The starting design is a nanobody modelled against UPF0125 protein ENS49_17755, from a Betaproteobacteria bacterium.

Target: MKRAPDPHLRATVVYCAHERQWIVDVDLPAGSTLRDAVVASGLPAQAPELDVAALDLGVFNRLRQPEEPVRDGDRIEIYRPLAIDPKEARRIRAEIRRRRKA

Starting nanobody: QVQLVESGGGLVQPGGSLRLSCAASGFTLSDYLMSWVRQAPGEGFEWVSSILYSGLTYDGDSAKGRFTTSRDDAKNTLYLQMSNLQPEDTGVYYCATGSSPGRLSGIGSWGQGTQVTVSS

This is the structural model for those sequences.
Amino acid sequence: MKRAPDPHLRATVVYCAHERQWIVDVDLPAGSTLRDAVVASGLPAQAPELDVAALDLGVFNRLRQPEEPVRDGDRIEIYRPLAIDPKEARRIRAEIRRRRKA
Amino acid sequence: QVQLVESGGGLVQPGGSLRLSCAASGFTLSDYLMSWVRQAPGEGFEWVSSILYSGLTYDGDSAKGRFTTSRDDAKNTLYLQMSNLQPEDTGVYYCATGSSPGRLSGIGSWGQGTQVTVSS
Repeated sequence: MKRAPDPHLRATVVYCAHERQWIVDVDLPAGSTLRDAVVASGLPAQAPELDVAALDLGVFNRLRQPEEPVRDGDRIEIYRPLAIDPKEARRIRAEIRRRRKA
Repeated sequence: QVQLVESGGGLVQPGGSLRLSCAASGFTLSDYLMSWVRQAPGEGFEWVSSILYSGLTYDGDSAKGRFTTSRDDAKNTLYLQMSNLQPEDTGVYYCATGSSPGRLSGIGSWGQGTQVTVSS
């Protein structure tokens, strides 16, 4: 096999849906965004409820924007989409707003 | 349903240029990590380049400075612009979906490939 490039960052992408859990490690080049990591994990192909354009993400209990850069060792949590359960969606949006202020 | 169809290959002289296309159908291209992979005659597969959602590319050593990967989301099409082609670039070029940029182990779906031949 010919040599692959040497990625500079390693991150873990986590998604916990009602009955399934995904934990996927990804290797990424420097300059990658959090959204890049989610797409590189392959999770959107496996969890069609996820909208890549409208992700809600957190890292170590802090809300982060999908356009922010990945840091080495990031554990990126994908929050469940708001349209799945209206009561749960309201709770999640409130929690995200609190985390943004922290 | 999911299809990847490569085109644009051909015979070119050393130093020449080609643009390869990969038309995707049955899925939205930007939702996947997309890669170009090639196989020279009698050799294993070589990862060439990947493009991330943001448009950031991650290029293999053989591609750096000569090849540019791009994506047209409106046409759901991936491109590989190759310049300064040399005989060692000869092979079948595939586009592929996958995970883990820069690694062959994460590749899921492949196209049928398009032949590139660089010969004087």

Residues are numbered sequentially along each chain, without an antibody scheme. The binder's CDR2 lies across target P29, G31 and the helix carrying R35, D36 and V39. CDR1 reaches target A45 and V52, while CDR3 meets target D27, L28 and A40.

All structures and binding effects here are computed and could be mistaken. Each variant is made from the best design so far, the template, and compared with it.

## S30L, L52N and Y58L

Binder S30 grazes target V39, L52 rests on target P29 and D36, and Y58 covers target P5, P7 and P29. True or false: S30L, L52N and Y58L together would cost binding.

Prediction: True, much binding is lost, and no reliable pose emerges. Polar asparagine may suit the proline surface poorly, but no substitution is isolated.

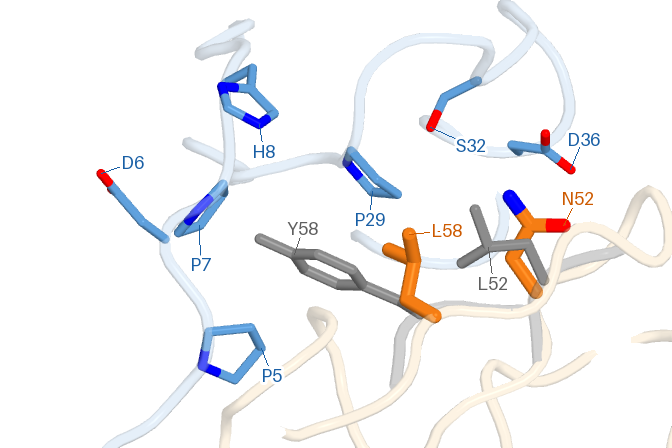
Y58L and L52N on the earlier pose near target P7, P29 and D36, with old side chains gray, new ones orange and target residues blue. Each close-up shows one of several predicted models, with close polar atoms joined by dashes; the text follows the consensus of the predictions, so the two can differ.

## G98A

Binder G98, in CDR3, has no lasting target contact. Is the G98A variant a stronger binder than the template?

Prediction: No, far weaker, with no dependable placement. Contacts do not explain this; the loop may need glycine's small size or backbone freedom.

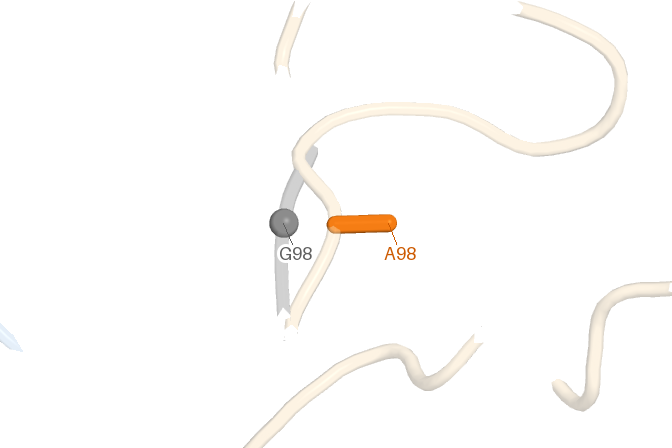
G98A on the earlier pose, with no target residue close enough to draw.

## S30Y

Binder S30 only brushes target V39. Would S30Y bind more weakly or more strongly?

Prediction: Probably neither, so the template stays. The pose shifts and binder L56 gains target P29, but the tyrosine still only skims V39, suggesting its ring adds little.

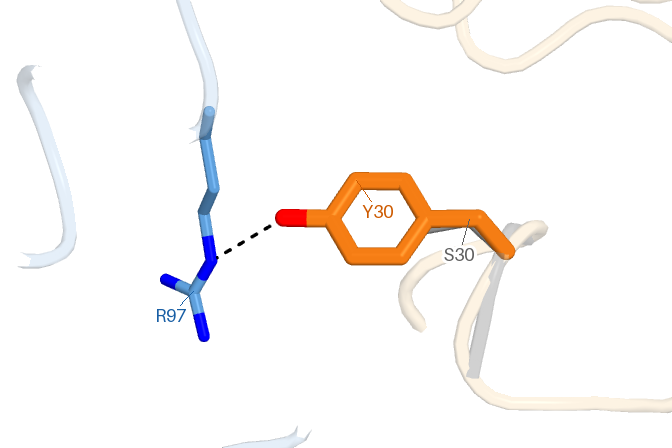
S30Y near target R97, with the old binder laid onto the new pose.

## Y32H, L56R and Y58F

Binder Y32 leans on target A45, L56 on target G31, and Y58 on the three prolines. Do Y32H, L56R and Y58F do anything to binding?

Prediction: Yes, they weaken it greatly, leaving the pose uncertain. Charged arginine might fit poorly where leucine lay, though the cause is unresolved.

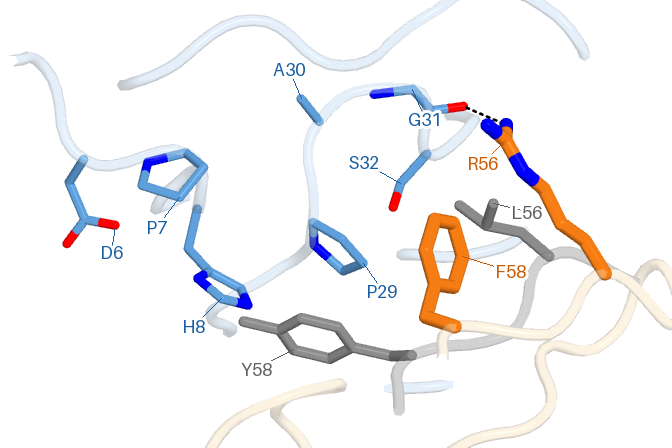
Y58F and L56R near target P7, P29 and G31.

## Y32M and S54N

Binder Y32 touches target A45, and S54 hydrogen-bonds to target D36 through both backbone and side chain. True or false: Y32M with S54N would cost binding.

Prediction: True, the loss is large, with no trustworthy pose. The longer asparagine may disrupt the D36 bonds, but methionine could also contribute.

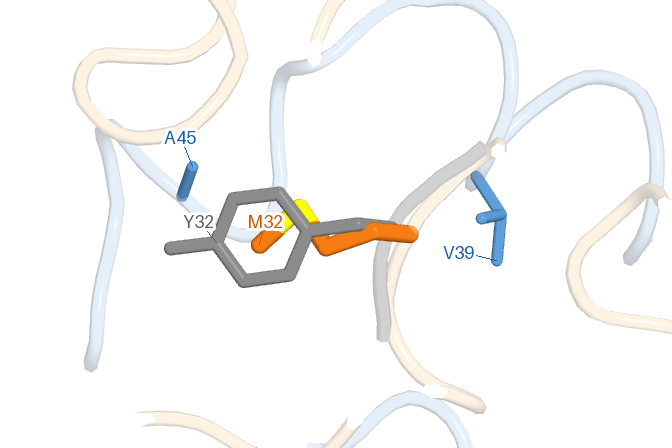
Y32M on the earlier pose near target V39 and A45.

## D31Y, S100G and G106S

Binder D31 sits against target V52, S100 shares a backbone hydrogen bond with target A40, and G106 makes no steady contact. Is the D31Y, S100G, G106S variant a stronger binder?

Prediction: Yes, stronger, and it becomes the template. Y31 keeps the V52 contact, while G100 and S106 have no steady partners. In a shifted pose, binder L56 gains target S32, Y58 bonds to target D27's backbone, and R103 loses its salt bridge to D27. A ring plausibly suits nonpolar valine better than a carboxylate does, but all three substitutions share the result.

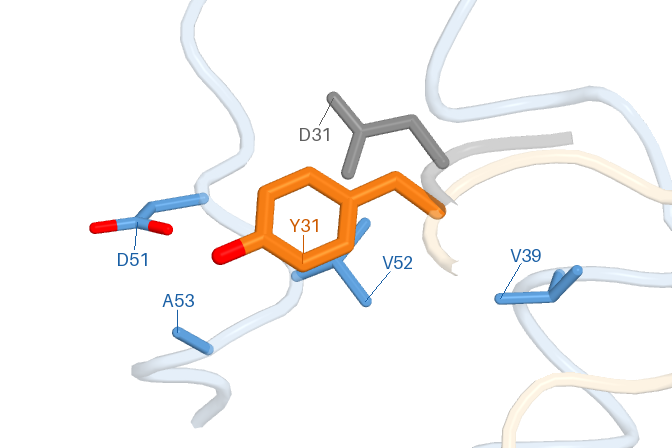
D31Y near target V39, V52 and A53.

## Y53M

Binder Y53 lies against target R35 and V52, its backbone bonded to target D36. Would Y53M bind more weakly or more strongly?

Prediction: Far more weakly, most likely, and no convincing pose remains. Flexible methionine probably cannot replace a broad ring between arginine and valine.

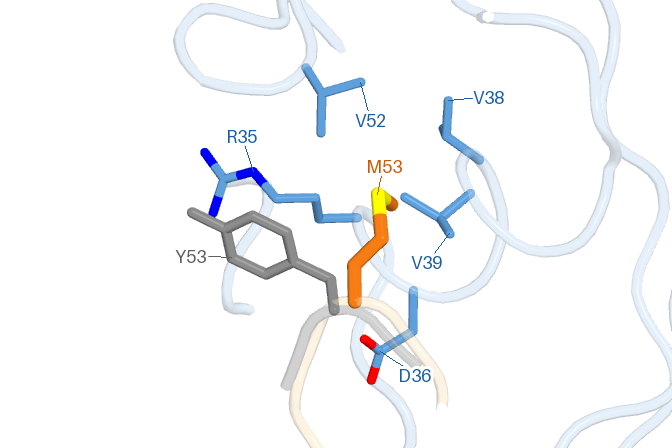
Y53M on the earlier pose near target R35, D36 and V52.

## Y32Q, S54G and D59N

Binder Y32 meets target A45, S54 bonds to target D36, and D59 grazes target P5. Do Y32Q, S54G and D59N affect binding at all?

Prediction: Yes, they weaken it sharply, and the binder cannot be placed reliably. Glycine removes the hydroxyl that bonds to D36, one possible cause among three.

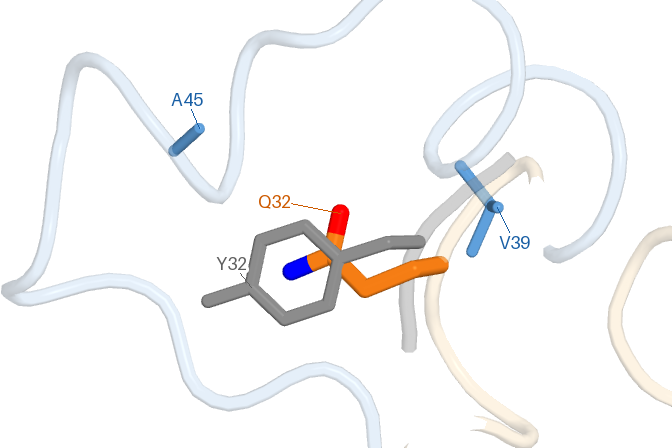
Y32Q on the earlier pose near target V39 and A45.

## P101V

Binder P101 lightly touches target A4 and D27. True or false: P101V would cost binding.

Prediction: False; it gains binding and becomes the template. Valine brushes target D27, L28 and A40. As the pose shifts, binder G100 forms the backbone bond to A40 and Y58 loses its bond to D27. Removing proline's constraint may let CDR3 settle better.

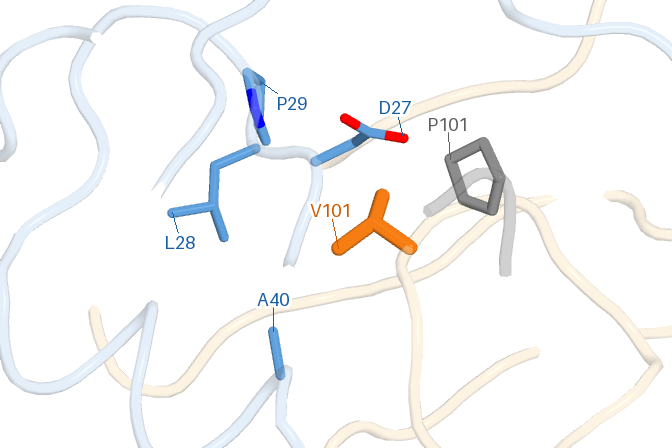
P101V near target D27, L28 and A40, with the old binder laid onto the new pose.

## L52I and Y58H

Binder L52 and Y58 both rest on target P29, and L52 also on target D36. Is the L52I, Y58H variant a stronger binder?

Prediction: No, much weaker, with no credible pose. Altering both residues may spoil the fit around P29, though their effects cannot be separated.

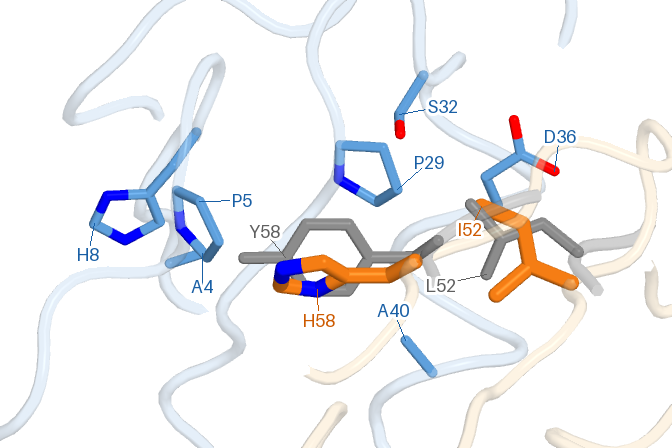
L52I and Y58H near target P5, P29 and D36.

## Y32N and L52I

Binder Y32 contacts target A45, and L52 contacts target P29 and D36. Would Y32N with L52I bind more weakly or more strongly?

Prediction: More weakly, most likely. N32 only skims target V39 and A45, while I52 keeps leucine's contacts and adds target A40. Binder Y53 gains target V39 and Y58 engages target D27, but L56 loses target S32. The Y53–D36 and G100–A40 backbone bonds also vanish, which may outweigh the gains.

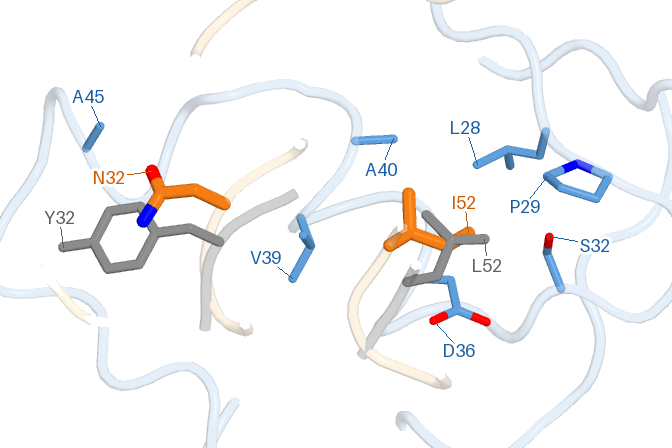
L52I and Y32N near target P29, D36, A40 and A45.

## Y53V, L56Y and S99Y

Binder Y53 contacts target R35, D36 and V52, L56 covers target P29, G31 and S32, and S99 grazes target A40, S41 and G42. Do Y53V, L56Y and S99Y change binding?

Prediction: Yes, they weaken it severely, and no pose is dependable. Losing the ring at 53 could suffice, as with Y53M, though the new tyrosines might also crowd the interface.

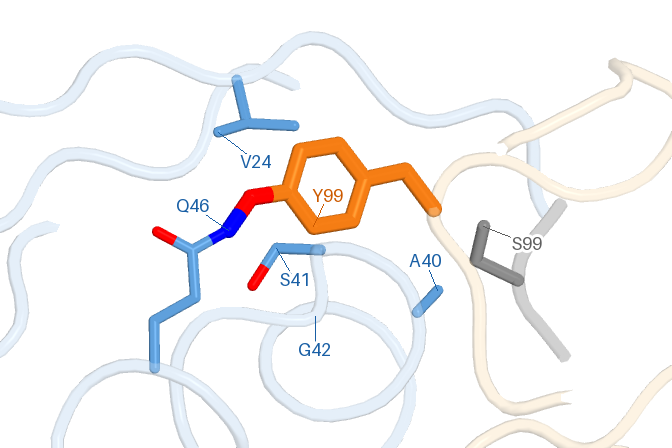
S99Y near target A40, S41 and G42.

## Y53I

Binder Y53 spans target R35 and V52 and bonds to target D36. True or false: Y53I would cost binding.

Prediction: True, binding falls steeply and the placement becomes unreliable. Together with methionine and valine, this suggests that hydrophobicity cannot substitute for tyrosine's shape.

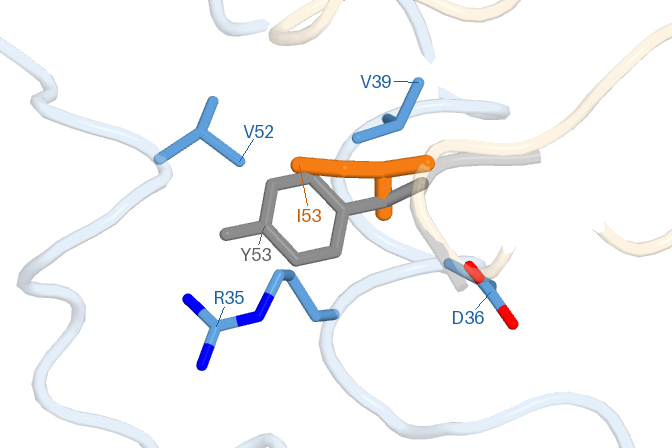
Y53I near target R35, D36, V39 and V52.

## R103K

Binder R103 only just reaches target R3. Is the R103K variant a stronger binder?

Prediction: No, about equivalent, so arginine stays. Lysine forms a salt bridge with target D27, but such a pair may gain little over contact with water.

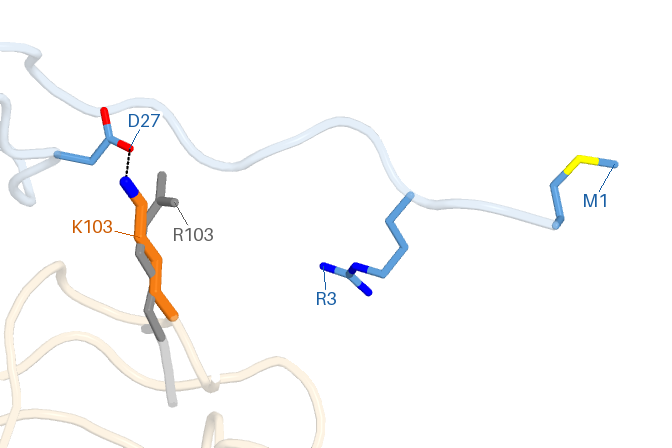
R103K near target M1, R3 and D27.

## S30A, Y31I and L52I

Binder S30 brushes target V39, Y31 lies on target V52 and A53, and L52 on target P29 and D36. Would S30A, Y31I and L52I together bind more weakly or more strongly?

Prediction: Much more weakly, most likely, with no clear pose. Every variant containing L52I fares worse, which makes its branching a suspect, but it is never tested alone.

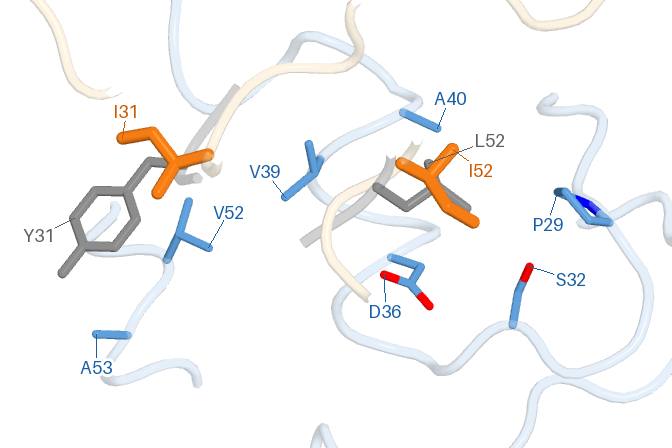
L52I and Y31I near target P29, D36 and V52.

## Y32I and Y58S

Binder Y32 rests on target A45, and Y58 on target P29. Do Y32I and Y58S do anything to binding?

Prediction: Yes, they strengthen it, and this variant becomes the template. I32 grazes target V39 and A45, S58 keeps the P29 contact, and binder Y53 gains V39. Neither ring is essential, it seems, and trimming them may let Y53 seat more fully.

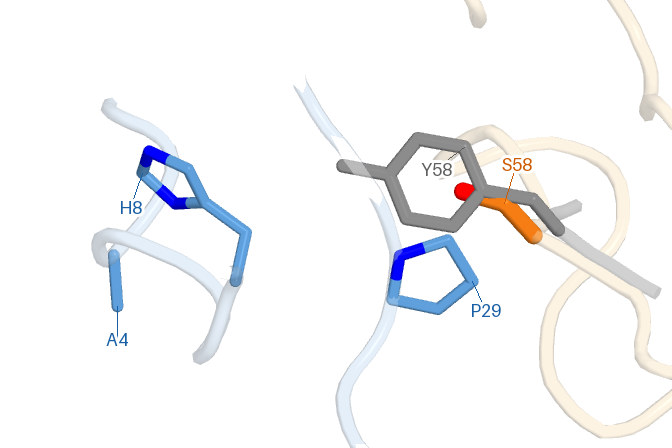
Y58S near target A4, H8 and P29.

## Y31R, S54R and L56F

Binder Y31 touches target V52, S54 bonds to target D36, and L56 covers target P29, G31 and S32. True or false: Y31R, S54R and L56F would cost binding.

Prediction: True, the loss is large. The binder adopts a different pose, with R31 hydrogen-bonded to target H18, F56 against target N61, and R54 lacking a steady partner. Bulkier residues may not fit the original site, even with arginine's charge opposite to D36's.

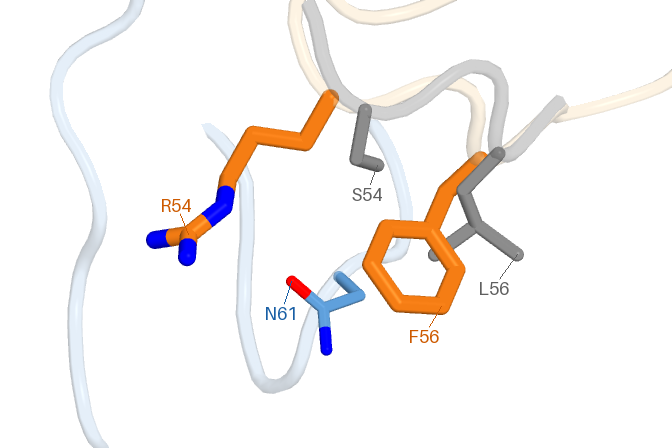
L56F and S54R near target N61, with the old binder laid onto the new pose.

## The resulting design

The best design overall carries D31Y, Y32I, Y58S, S100G, P101V and G106S. It is predicted to bind far better than the start, with a confidently modelled interface.

Final nanobody: QVQLVESGGGLVQPGGSLRLSCAASGFTLSYILMSWVRQAPGEGFEWVSSILYSGLTSDGDSAKGRFTTSRDDAKNTLYLQMSNLQPEDTGVYYCATGSGVGRLSSIGSWGQGTQVTVSS

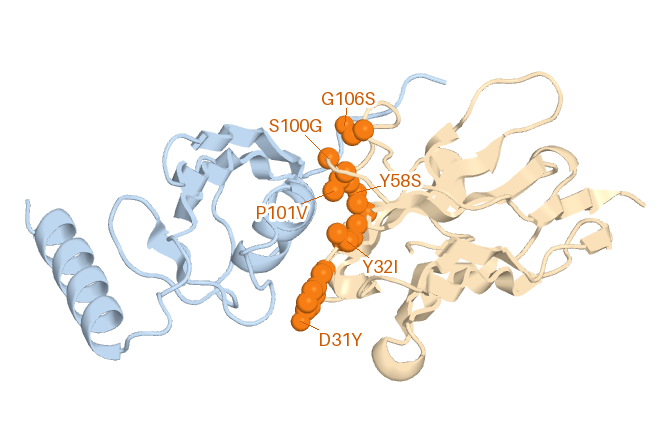
The final complex, with the target pale blue, the binder pale orange and side chains differing from the start as orange spheres.

## What does this target want?

The predictions favor an interface built on CDR2. The clearest preference is tyrosine at binder position 53, against target R35, V39 and V52. They also favor a small hydrogen-bonding serine at 54 for target D36, and leucines at 52 and 56 around target P29, though these positions change only in combinations.

Nearby, the favored design places Y31 on target V52, L33 on target A40, and smaller isoleucine and serine at 32 and 58. In CDR3, the predictions favor glycine at 98, valine over proline at 101, and a backbone bond from 100 to target A40. Binder K64 and R103 pair with target D6 and D27 in the final model, although lysine serves about equally at 103.

The predictions argue against aliphatic residues at 53, alanine at 98, and combinations that disturb the hydrogen bonds to target D36.